The starting design is a nanobody of 121 residues, and its target is an acyl carrier protein from Nocardia, one of the small helical proteins that carry growing acyl chains. Every structure described here is a computed model, and every binding effect is a prediction drawn from such models, not a measurement.

Target sequence: MTHNRIHTSSEVTDTVLRMFGTELDTEVRPHDAISDLSAIDSVKLMRLVTDLEDHYRISLDDDAVFTVTTVGDLIDLVSTTLDSQP

Starting binder sequence: QVQLQESGGGLVQAGGSLRLSCAASGRDTNFAIMGWYRQAPGKERELVATIYRTGTTKYADSVRGRFTIARDNAKNTVYLQMNSLNPEDTAVYYCNAFRRRSGRRGFDLYWGQGTQVTVSS

Predicted starting complex, target first:
């Protein structure tokens, strides 16, 4: 008997938004373009990616990370990666 | 351990050019991302340019069209060609690099020591 997943799309959304908000000290929404978050640079983005990979015990695809444009795109990448874990 | 060393800074007149280099030494220097930041006195460190392992580049608006980032993977070196320099470009320039951690979970971040660029009018 398999357990239900403990990470739903809603739970992933909340976690990503919280991590972005904490790093940037501001409220962040899924449709926000990452390039428009004035406090974001490549160092902060990669730190957030690292924190997400550590939190979920996953490895996001590098090329996919490099092509996300919105916070929602990153949420979707995390959710899809979690769903494809063996 | 990984070390990053910048070189090529100096004093240059406005309108001039400089080429910065940042050489990486140590194990596992196949970096996913390399880049340049700068910090002027009394200001926060700011992004200048980023280059991904894929070759994709990104630039701060203030340097677009004047600066070019490039990497030479065989030499584990990233370059910043700076043209049409003006006094506002005066800063300490730092290179950085991200390396995938063992097990492909997260990245380690490395910084160089910095090189001074001074642009006189």
């Amino acid at each position: 008997m398999t357990h239900n997943r403990i990470h739903t799309s809603s739970e992933v959304t909340d976690t990503v938004l919280r991590m972005f908000g904490t790093e940037l000290d501001t409220e962040v929404r899924p449709h926000d373009a990452i390039s428009d978050l004035s406090a974001i640079d490549s160092v902060k983005l990669m730190r957030l990616v690292t924190d997400l990979e550590d939190h979920y015990r996953i490895s996001l695809d590098d090329d996919a990370v490099f092509t996300v444009t919105t916070v929602g795109d990153l949420i979707d990448l995390v959710s899809t990666t979690l769903d494809s874990q063996p | 351990q990984v070390q990053l060393q910048e070189s090529g800074g100096g004093l240059v007149q406005a309108g001039g050019s400089l080429r910065l280099s940042c050489a990486a030494s140590g194990r596992d220097t196949n970096f996913a991302i390399m880049g340049w930041y700068r910090q002027a006195p009394g200001k926060e460190r700011e992004l200048v340019a980023t280059i991904y392992r894929t070759g994709t580049t990104k630039y701060a608006d203030s340097v677009r069209g004047r600066f070019t980032i490039a990497r030479d993977n065989a030499k584990n070196t990233v370059y910043l060609q700076m043209n049409s320099l003006n006094p506002e470009d005066t800063a300490v320039y730092y290179c950085n690099a991200f390396r995938r951690r063992s097990g492909r979970r997260g990245f380690d971040l490395y910084w160089g020591q910095g090189t001074q660029v001074t642009v006189s009018s």

In the starting model, the binder's third loop (CDR3) makes most of the contacts. Phe98, Phe107 and Leu109 lie against a greasy patch built around target Val43 and Met46, helped by framework Trp111. Arg100, Arg101 and Arg104 form salt bridges with target acids: Glu53 and Asp62, Asp54, and Asp62 respectively. Arg105 rests on target Arg57, a like charge, and the backbone of Gly106 hydrogen-bonds to target Glu53. From CDR1, Ile33 packs on target Met46 and Phe66. From CDR2, Tyr52 covers Phe66 and Arg53 pairs with Asp62. Framework Tyr37 hydrogen-bonds to target Asp41 and Ser42, and Leu47 packs on Asp41.

This design is the first baseline. Each mutant adds its edits to the current baseline, which changes only when a mutant is predicted to bind better.

## Mutant 1: positions 98 and 100

Introduced into the baseline, phenylalanine 98 to asparagine and arginine 100 to methionine together produce a large predicted loss in binding to the target. In the baseline, Phe98 packs on target Ser42, Val43 and Met46. Arg100 bridges target Glu53 and Asp62, and its side chain also hydrogen-bonds to the backbone of Leu60. The mutant's modelled placement is too uncertain to show what replaces these contacts. Probably neither newcomer suits its site: asparagine is polar against a greasy patch, and methionine has no charge to offer the acids. The baseline stays.

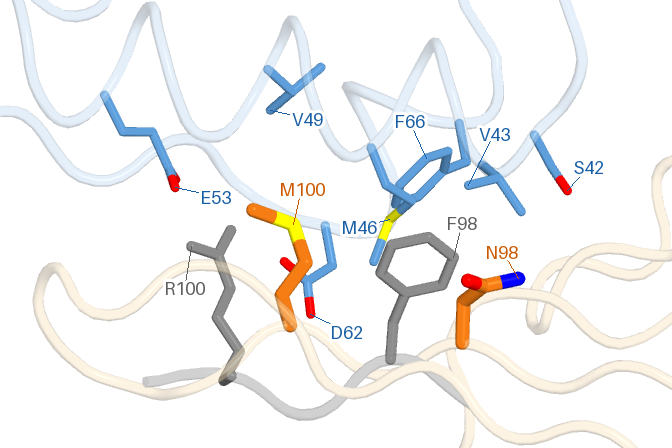
Phenylalanine 98 to asparagine and arginine 100 to methionine, with the old side chains in gray, the new ones in orange and target residues including Val43, Met46, Glu53 and Asp62 in blue. In every panel, a dashed line is a polar contact in that particular model; the text follows the consensus of the predictions, so the two can differ.

## Mutant 2: positions 100, 105 and 109

Relative to the baseline, arginine 100 to tyrosine, arginine 105 to tryptophan and leucine 109 to tryptophan seem to disfavor complex formation strongly, according to the prediction. All three sit in CDR3. The edits replace Arg100 with its two salt bridges, Arg105 lying on target Arg57, and Leu109 packing on target Val43. No reliable arrangement emerges for the new side chains. Tyrosine's lack of positive charge at 100 is a likely part of the cost, but the three edits cannot be separated. The baseline stays.

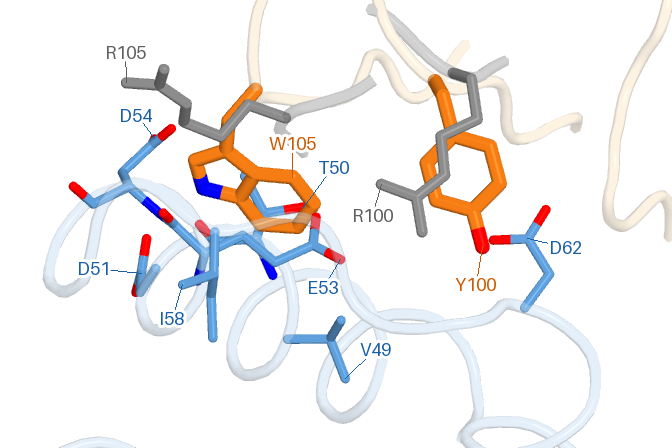
Arginine 105 to tryptophan and arginine 100 to tyrosine, laid onto the baseline's pose, near target Glu53, Asp54, Ile58 and Asp62.

## Mutant 3: positions 33 and 105

Bottom line on isoleucine 33 to glycine with arginine 105 to histidine: predicted binding is about unchanged. Gly33, in CDR1, loses the packing on target Met46 and Phe66. His105 packs on target Glu53, Arg57 and Ile58, and its side chain hydrogen-bonds to Ser59 and to the backbone of Ile58. Elsewhere, binder Tyr37, Thr50 and Phe107 each gain a contact, while Arg104 loses its salt bridge with target Asp62. Gains and losses may simply offset one another. The baseline stays.

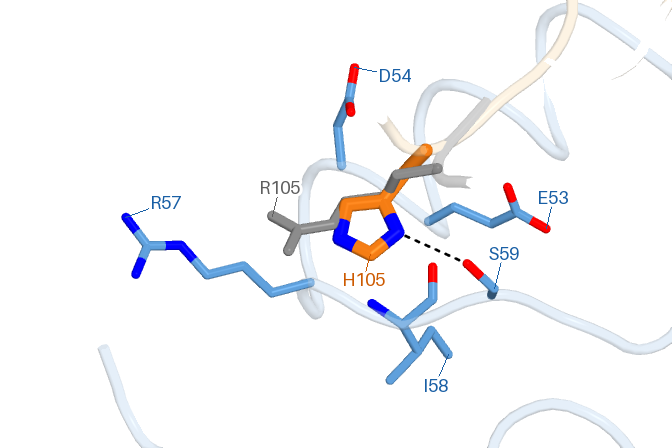
Arginine 105 to histidine beside target Glu53, Arg57, Ile58 and Ser59.

## Mutant 4: positions 52, 53 and 100

Tyrosine 52 to phenylalanine, arginine 53 to serine and arginine 100 to glutamine may render the binder, relative to the baseline, far less potent at binding the target, by prediction. The first two edits lie in CDR2, where Tyr52 packs on target Phe66 and Arg53 pairs with Asp62; Arg100 bridges Asp62 and Glu53 from CDR3. The mutant has no dependable modelled pose. Glutamine and serine are polar but uncharged, so the loss of two positive charges facing acids is a plausible reason. The baseline stays.

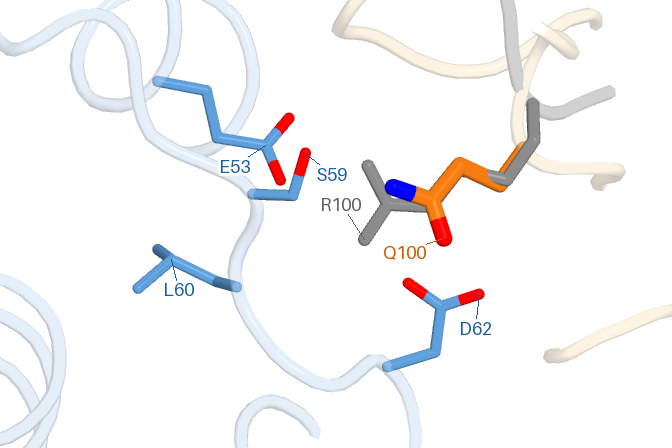
Arginine 100 to glutamine near target Glu53, Ser59, Leu60 and Asp62.

## Mutant 5: positions 101 and 106

Predicted affinity flag for arginine 101 to lysine with glycine 106 to leucine: down, by a large margin. In the baseline, Arg101 forms a salt bridge with target Asp54, and the backbone of Gly106 hydrogen-bonds to target Glu53. How the mutant sits cannot be read with confidence. Lysine keeps the positive charge, so leucine's added bulk at 106 is a reasonable suspect, though not a proven one. The baseline stays.

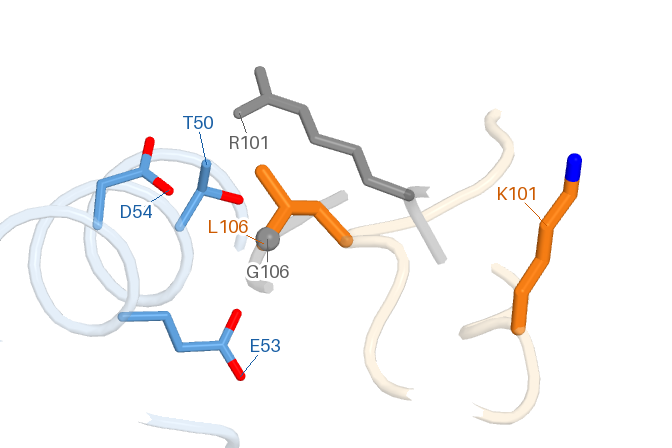
Glycine 106 to leucine and arginine 101 to lysine near target Thr50, Glu53 and Asp54.

## Mutant 6: positions 33, 100 and 107

Introduced into the baseline, isoleucine 33 to leucine, arginine 100 to leucine and phenylalanine 107 to leucine produce a large predicted loss in binding to the target. Ile33 packs on target Met46 and Phe66, and Arg100 bridges Glu53 and Asp62. Phe107 packs on Met46, while its backbone hydrogen-bonds to Thr50. The model of the mutant is too unsettled to compare contacts. Leucine at 100 cannot form a salt bridge, which may explain part of the loss. The baseline stays.

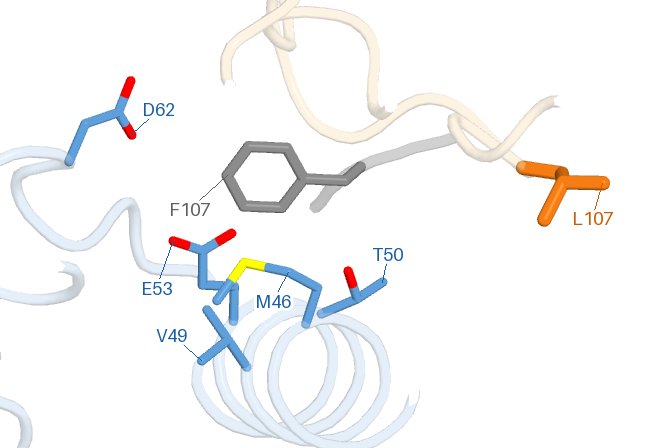
Phenylalanine 107 to leucine, laid onto the baseline's pose, near target Met46, Thr50 and Glu53.

## Mutant 7: positions 98, 106 and 107

Relative to the baseline, phenylalanine 98 to isoleucine, glycine 106 to arginine and phenylalanine 107 to asparagine seem to disfavor complex formation, with a large predicted effect. The edits replace both CDR3 aromatics that cover target Met46, along with the glycine between Arg105 and Phe107. The replacement contacts remain unresolved. Polar asparagine is probably a poor match for Met46, but the edits at 98 and 106 may matter as much. The baseline stays.

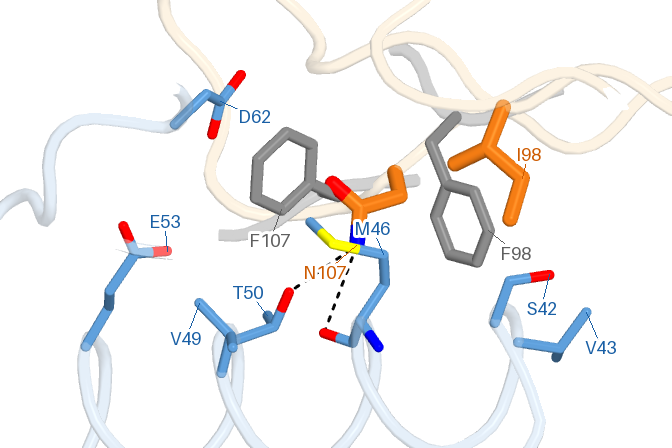
Phenylalanine 98 to isoleucine and phenylalanine 107 to asparagine near target Val43, Met46 and Thr50.

## Mutant 8: positions 50 and 98

Bottom line on threonine 50 to valine with phenylalanine 98 to leucine: poorer predicted binding. Residue 50, in CDR2, only grazes target Ser42 before and after. Leu98 keeps Met46 but gives up Ser42 and Val43. Binder Ile33 gains packing on Ser42, while Tyr37 loses its hydrogen bond to target Asp41 and Arg104 its salt bridge with Asp62. Leucine is smaller than phenylalanine and may fill less of the greasy patch. The baseline stays.

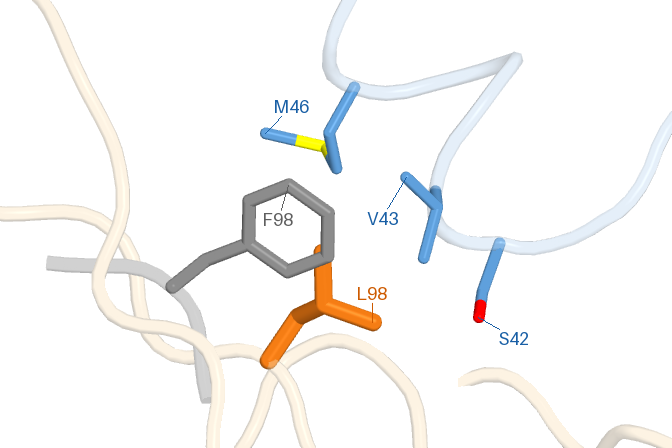
Phenylalanine 98 to leucine against target Ser42, Val43 and Met46.

## Mutant 9: positions 52 and 100

Tyrosine 52 to asparagine and arginine 100 to leucine may render the binder, relative to the baseline, far less potent at binding the target, as modelled. Tyr52 packs on target Phe66, and Arg100 bridges Glu53 and Asp62. The mutant's pose is not trustworthy enough to trace new contacts. Asparagine brings no aromatic ring to Phe66 and leucine no charge to the acids; either lack could contribute. The baseline stays.

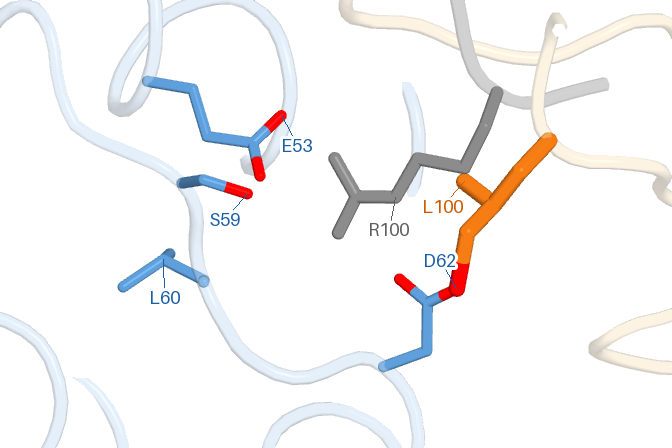
Arginine 100 to leucine near target Glu53, Ser59, Leu60 and Asp62.

## Mutant 10: positions 100, 101 and 106

Predicted affinity flag for arginine 100 to threonine, arginine 101 to tyrosine and glycine 106 to lysine: down, again by a large margin. The baseline uses Arg100 to bridge target Glu53 and Asp62, Arg101 to bridge Asp54, and the Gly106 backbone to reach Glu53. The mutant's own contacts stay undefined. Two arginines that pair with acids become uncharged, a likely but unisolated source of the loss. The baseline stays.

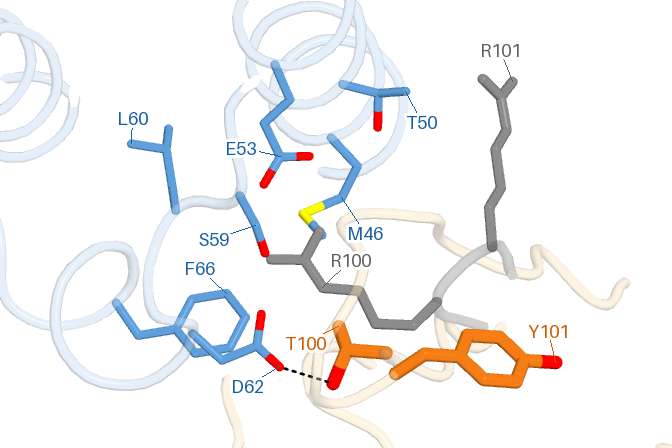
Arginine 100 to threonine and arginine 101 to tyrosine near target Glu53, Ser59 and Asp62.

## Mutant 11: positions 54 and 98

Introduced into the baseline, threonine 54 to tyrosine and phenylalanine 98 to methionine produce a large predicted loss in binding to the target. Thr54, in CDR2, makes only slight contact with target Asp63 and Phe66, whereas Phe98 packs firmly on Ser42, Val43 and Met46. The model does not fix where the mutant sits. Tyrosine is much larger than threonine and may crowd the edge of the interface, but the contacts cannot confirm this. The baseline stays.

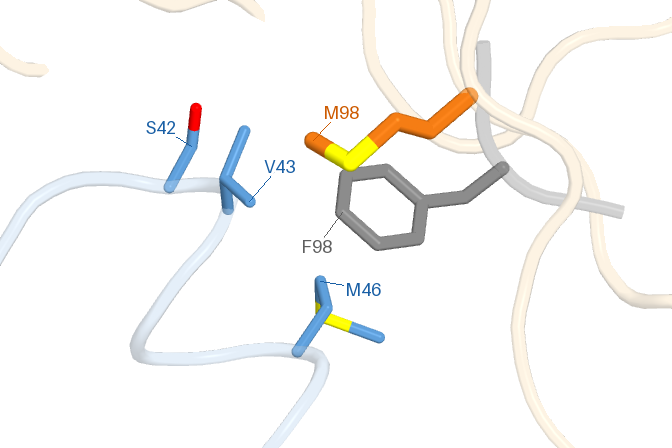
Phenylalanine 98 to methionine against target Ser42, Val43 and Met46.

## Mutant 12: positions 33, 106 and 109

Relative to the baseline, isoleucine 33 to proline, glycine 106 to serine and leucine 109 to isoleucine seem to disfavor complex formation, with a large predicted effect. Ile33 packs on target Met46 and Phe66, Gly106 bonds to Glu53 through its backbone, and Leu109 packs on Val43. No firm pose replaces this arrangement. Leucine to isoleucine is a mild change, so the proline or the serine seems the likelier burden. The baseline stays.

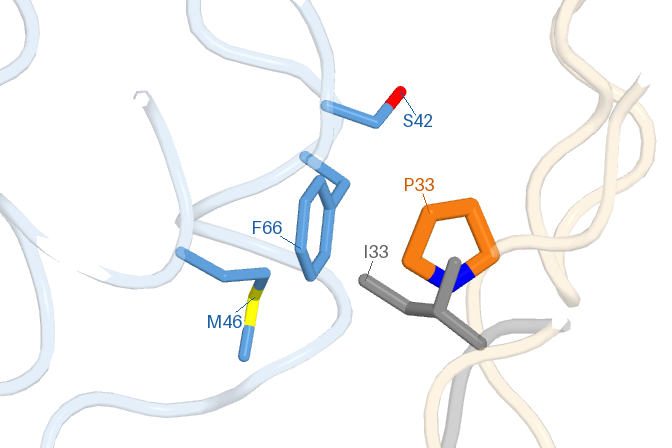
Isoleucine 33 to proline near target Ser42, Met46 and Phe66.

## Mutant 13: positions 52 and 107

Bottom line on tyrosine 52 to asparagine with phenylalanine 107 to serine: much poorer predicted binding. Tyr52 covers target Phe66 from CDR2, and Phe107 covers Met46 from CDR3. The mutant's placement is left open by the model. Both edits trade an aromatic ring for a smaller polar group, which probably weakens the hold on greasy target residues. The baseline stays.

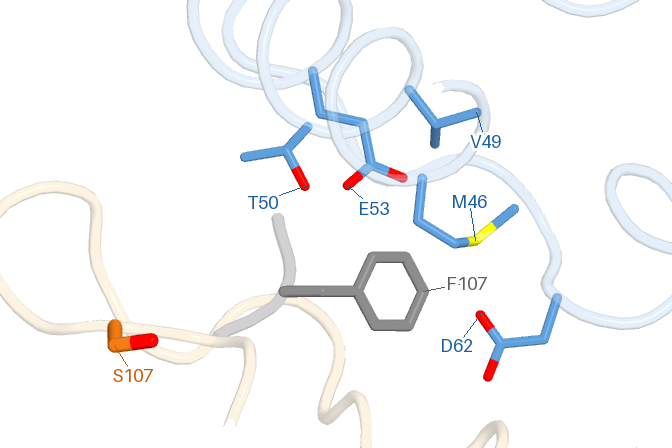
Phenylalanine 107 to serine, laid onto the baseline's pose, near target Met46, Val49 and Thr50.

## Mutant 14: positions 101 and 104

Arginine 101 to tyrosine and arginine 104 to histidine may render the binder, relative to the baseline, less potent at binding the target, by prediction. Tyr101 finds no lasting partner in place of target Asp54. His104 merely grazes Ser59, losing both the backbone hydrogen bond there and the salt bridge with Asp62. Binder Tyr37 also loses its contacts with target Val43, and Gly106 its bond to Glu53; Phe107 gains packing on Arg47. Tyrosine cannot replace the Asp54 salt bridge, a likely part of the cost. The baseline stays.

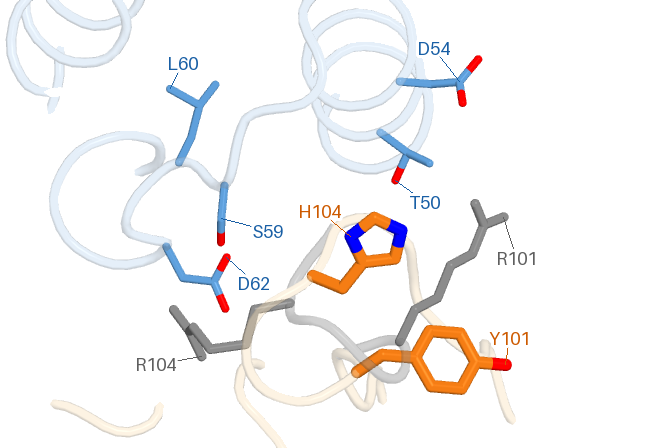
Arginine 104 to histidine and arginine 101 to tyrosine near target Asp54, Ser59 and Asp62.

## Mutant 15: positions 54 and 104

Predicted affinity flag for threonine 54 to asparagine with arginine 104 to glycine: up, plainly. Asn54 now packs on target Phe66, which Thr54 only grazes. Gly104 gives up the salt bridge with Asp62 but keeps its backbone hydrogen bond to Ser59. Binder Arg53 and Arg100 still pair with Asp62, so a third arginine there is perhaps dispensable. Both edits carry forward into a new baseline.

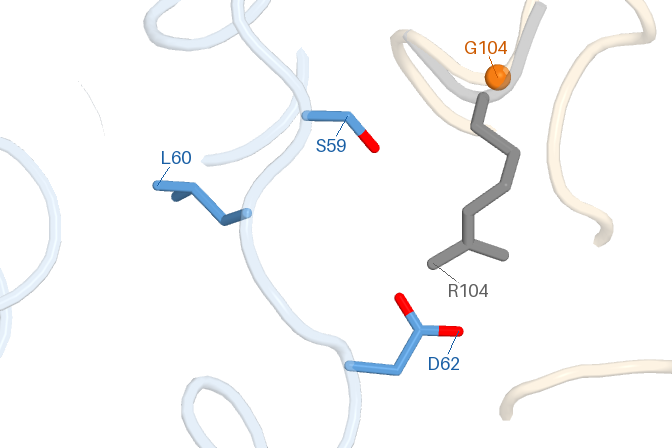
Arginine 104 to glycine near target Ser59, Leu60 and Asp62.

## Mutant 16: positions 52, 105 and 106

Introduced into the baseline, tyrosine 52 to lysine, arginine 105 to tyrosine and glycine 106 to isoleucine produce a large predicted loss in binding to the target. In this baseline, Arg105 packs on target Arg57 and Ile58, and its side chain hydrogen-bonds to the backbone of Arg57. Tyr52 still packs on Phe66, and the Gly106 backbone still reaches Glu53. The mutant yields no pose worth interpreting. Isoleucine's bulk in place of glycine may be part of the problem. The baseline, with Asn54 and Gly104, stays.

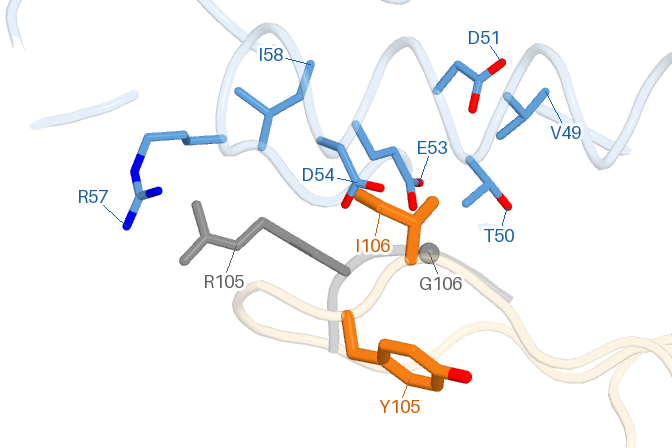
Arginine 105 to tyrosine and glycine 106 to isoleucine, laid onto the baseline's pose, near target Glu53, Asp54, Arg57 and Ile58.

## Mutant 17: positions 98 and 105

Relative to the baseline, phenylalanine 98 to methionine and arginine 105 to isoleucine seem to favor complex formation, a plain predicted gain. Met98 keeps the packing on target Val43 and Met46. Ile105 packs on Glu53, Asp54 and Arg57, without the hydrogen bond that Arg105 makes. Removing a positive charge from beside target Arg57 may help, though the two edits are not separated. Both join the baseline.

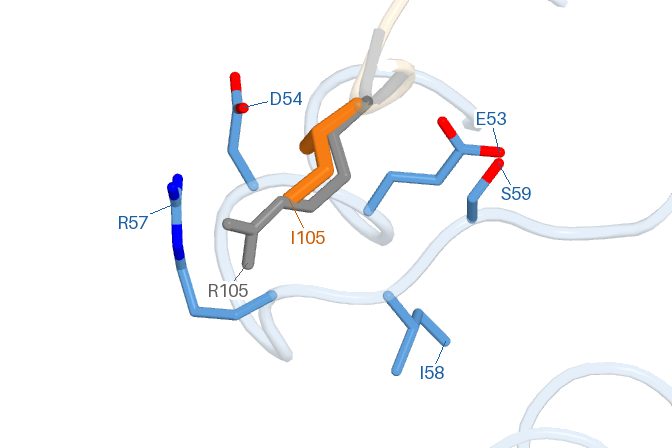
Arginine 105 to isoleucine near target Glu53, Asp54, Arg57 and Ile58.

## Mutant 18: positions 33, 96 and 109

Bottom line on isoleucine 33 to leucine, asparagine 96 to tyrosine and leucine 109 to glutamate: improved predicted binding, by a plain margin. Leu33 exchanges target Met46 and Phe66 for Ser42. Tyr96 packs on Val43, which Asn96 only grazes. Glu109 leaves Val43 and forms a salt bridge with Arg47. Binder Leu47, Tyr52 and Arg53 gain packing on Val43, Met46 and Phe66 respectively, while Tyr37 loses its contacts with Asp41. The opposite charges of Glu109 and Arg47 offer a likely reason, but not an isolated one. All three edits carry forward.

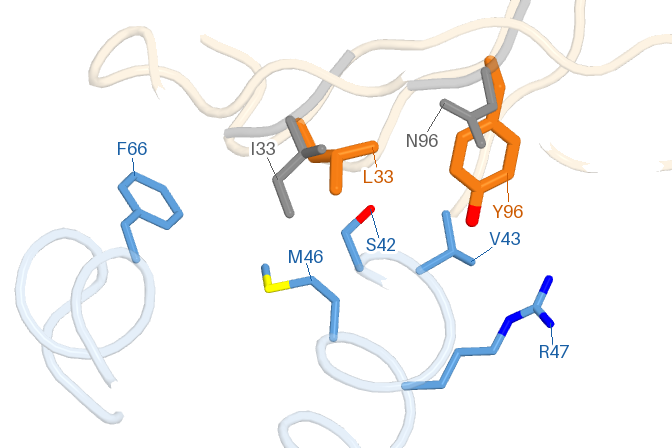
Isoleucine 33 to leucine and asparagine 96 to tyrosine near target Ser42, Val43, Met46 and Phe66.

## The best design

This last baseline is the best overall, predicted to bind far better than the starting design. It carries Leu33, Asn54, Tyr96, Met98, Gly104, Ile105 and Glu109.

Final binder sequence: QVQLQESGGGLVQAGGSLRLSCAASGRDTNFALMGWYRQAPGKERELVATIYRNGTTKYADSVRGRFTIARDNAKNTVYLQMNSLNPEDTAVYYCYAMRRRSGGIGFDEYWGQGTQVTVSS

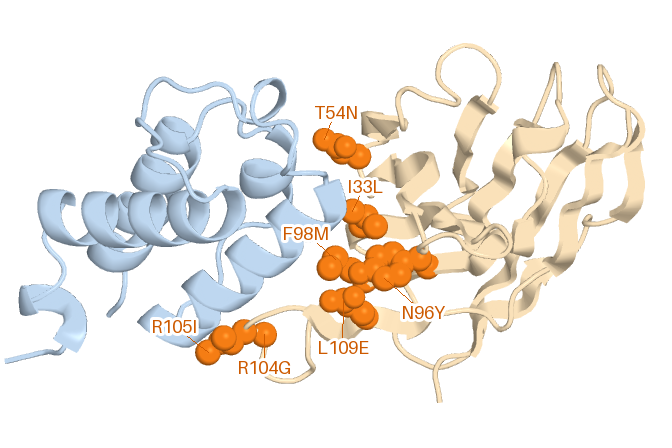
The whole final complex, with the target in pale blue, the binder in pale orange and the side chains that differ from the start as orange spheres.

## What this target wants from a binder

The predictions favor positive charge facing the target's acids. Arg100 anchors the final model, reaching Glu53, Ser59, Leu60 and Asp62, and all six mutants that replace it fare far worse, though always alongside other edits. Arg101 on Asp54 and Arg53 on Asp62 look worth keeping on thinner evidence. At 104, glycine is accepted when its backbone still bonds to Ser59.

The greasy patch of Val43, Met46 and Phe66 favors aromatic or flexible nonpolar side chains. Tyr52 and Phe107 are best left alone, since every mutant that changes either one fares far worse. Position 98 accepts methionine in the later baseline, yet methionine also appears in a failing mutant; asparagine, isoleucine and leucine appear only in losing ones. Tyr96 and Asn54 add packing within winning combinations. Position 33 tolerates glycine in one neutral mutant, and leucine both wins and loses there depending on its company.

Near target Arg57, isoleucine at 105 looks better suited than arginine, but tryptophan and tyrosine come only in losing groups. Near Arg47, glutamate at 109 offers a matching charge. Gly106 is best kept: all five mutants with a larger residue there fare far worse, even if none isolates it. The things to avoid, then, are uncharged replacements for Arg100, polar ones for Phe107 and added bulk at 106.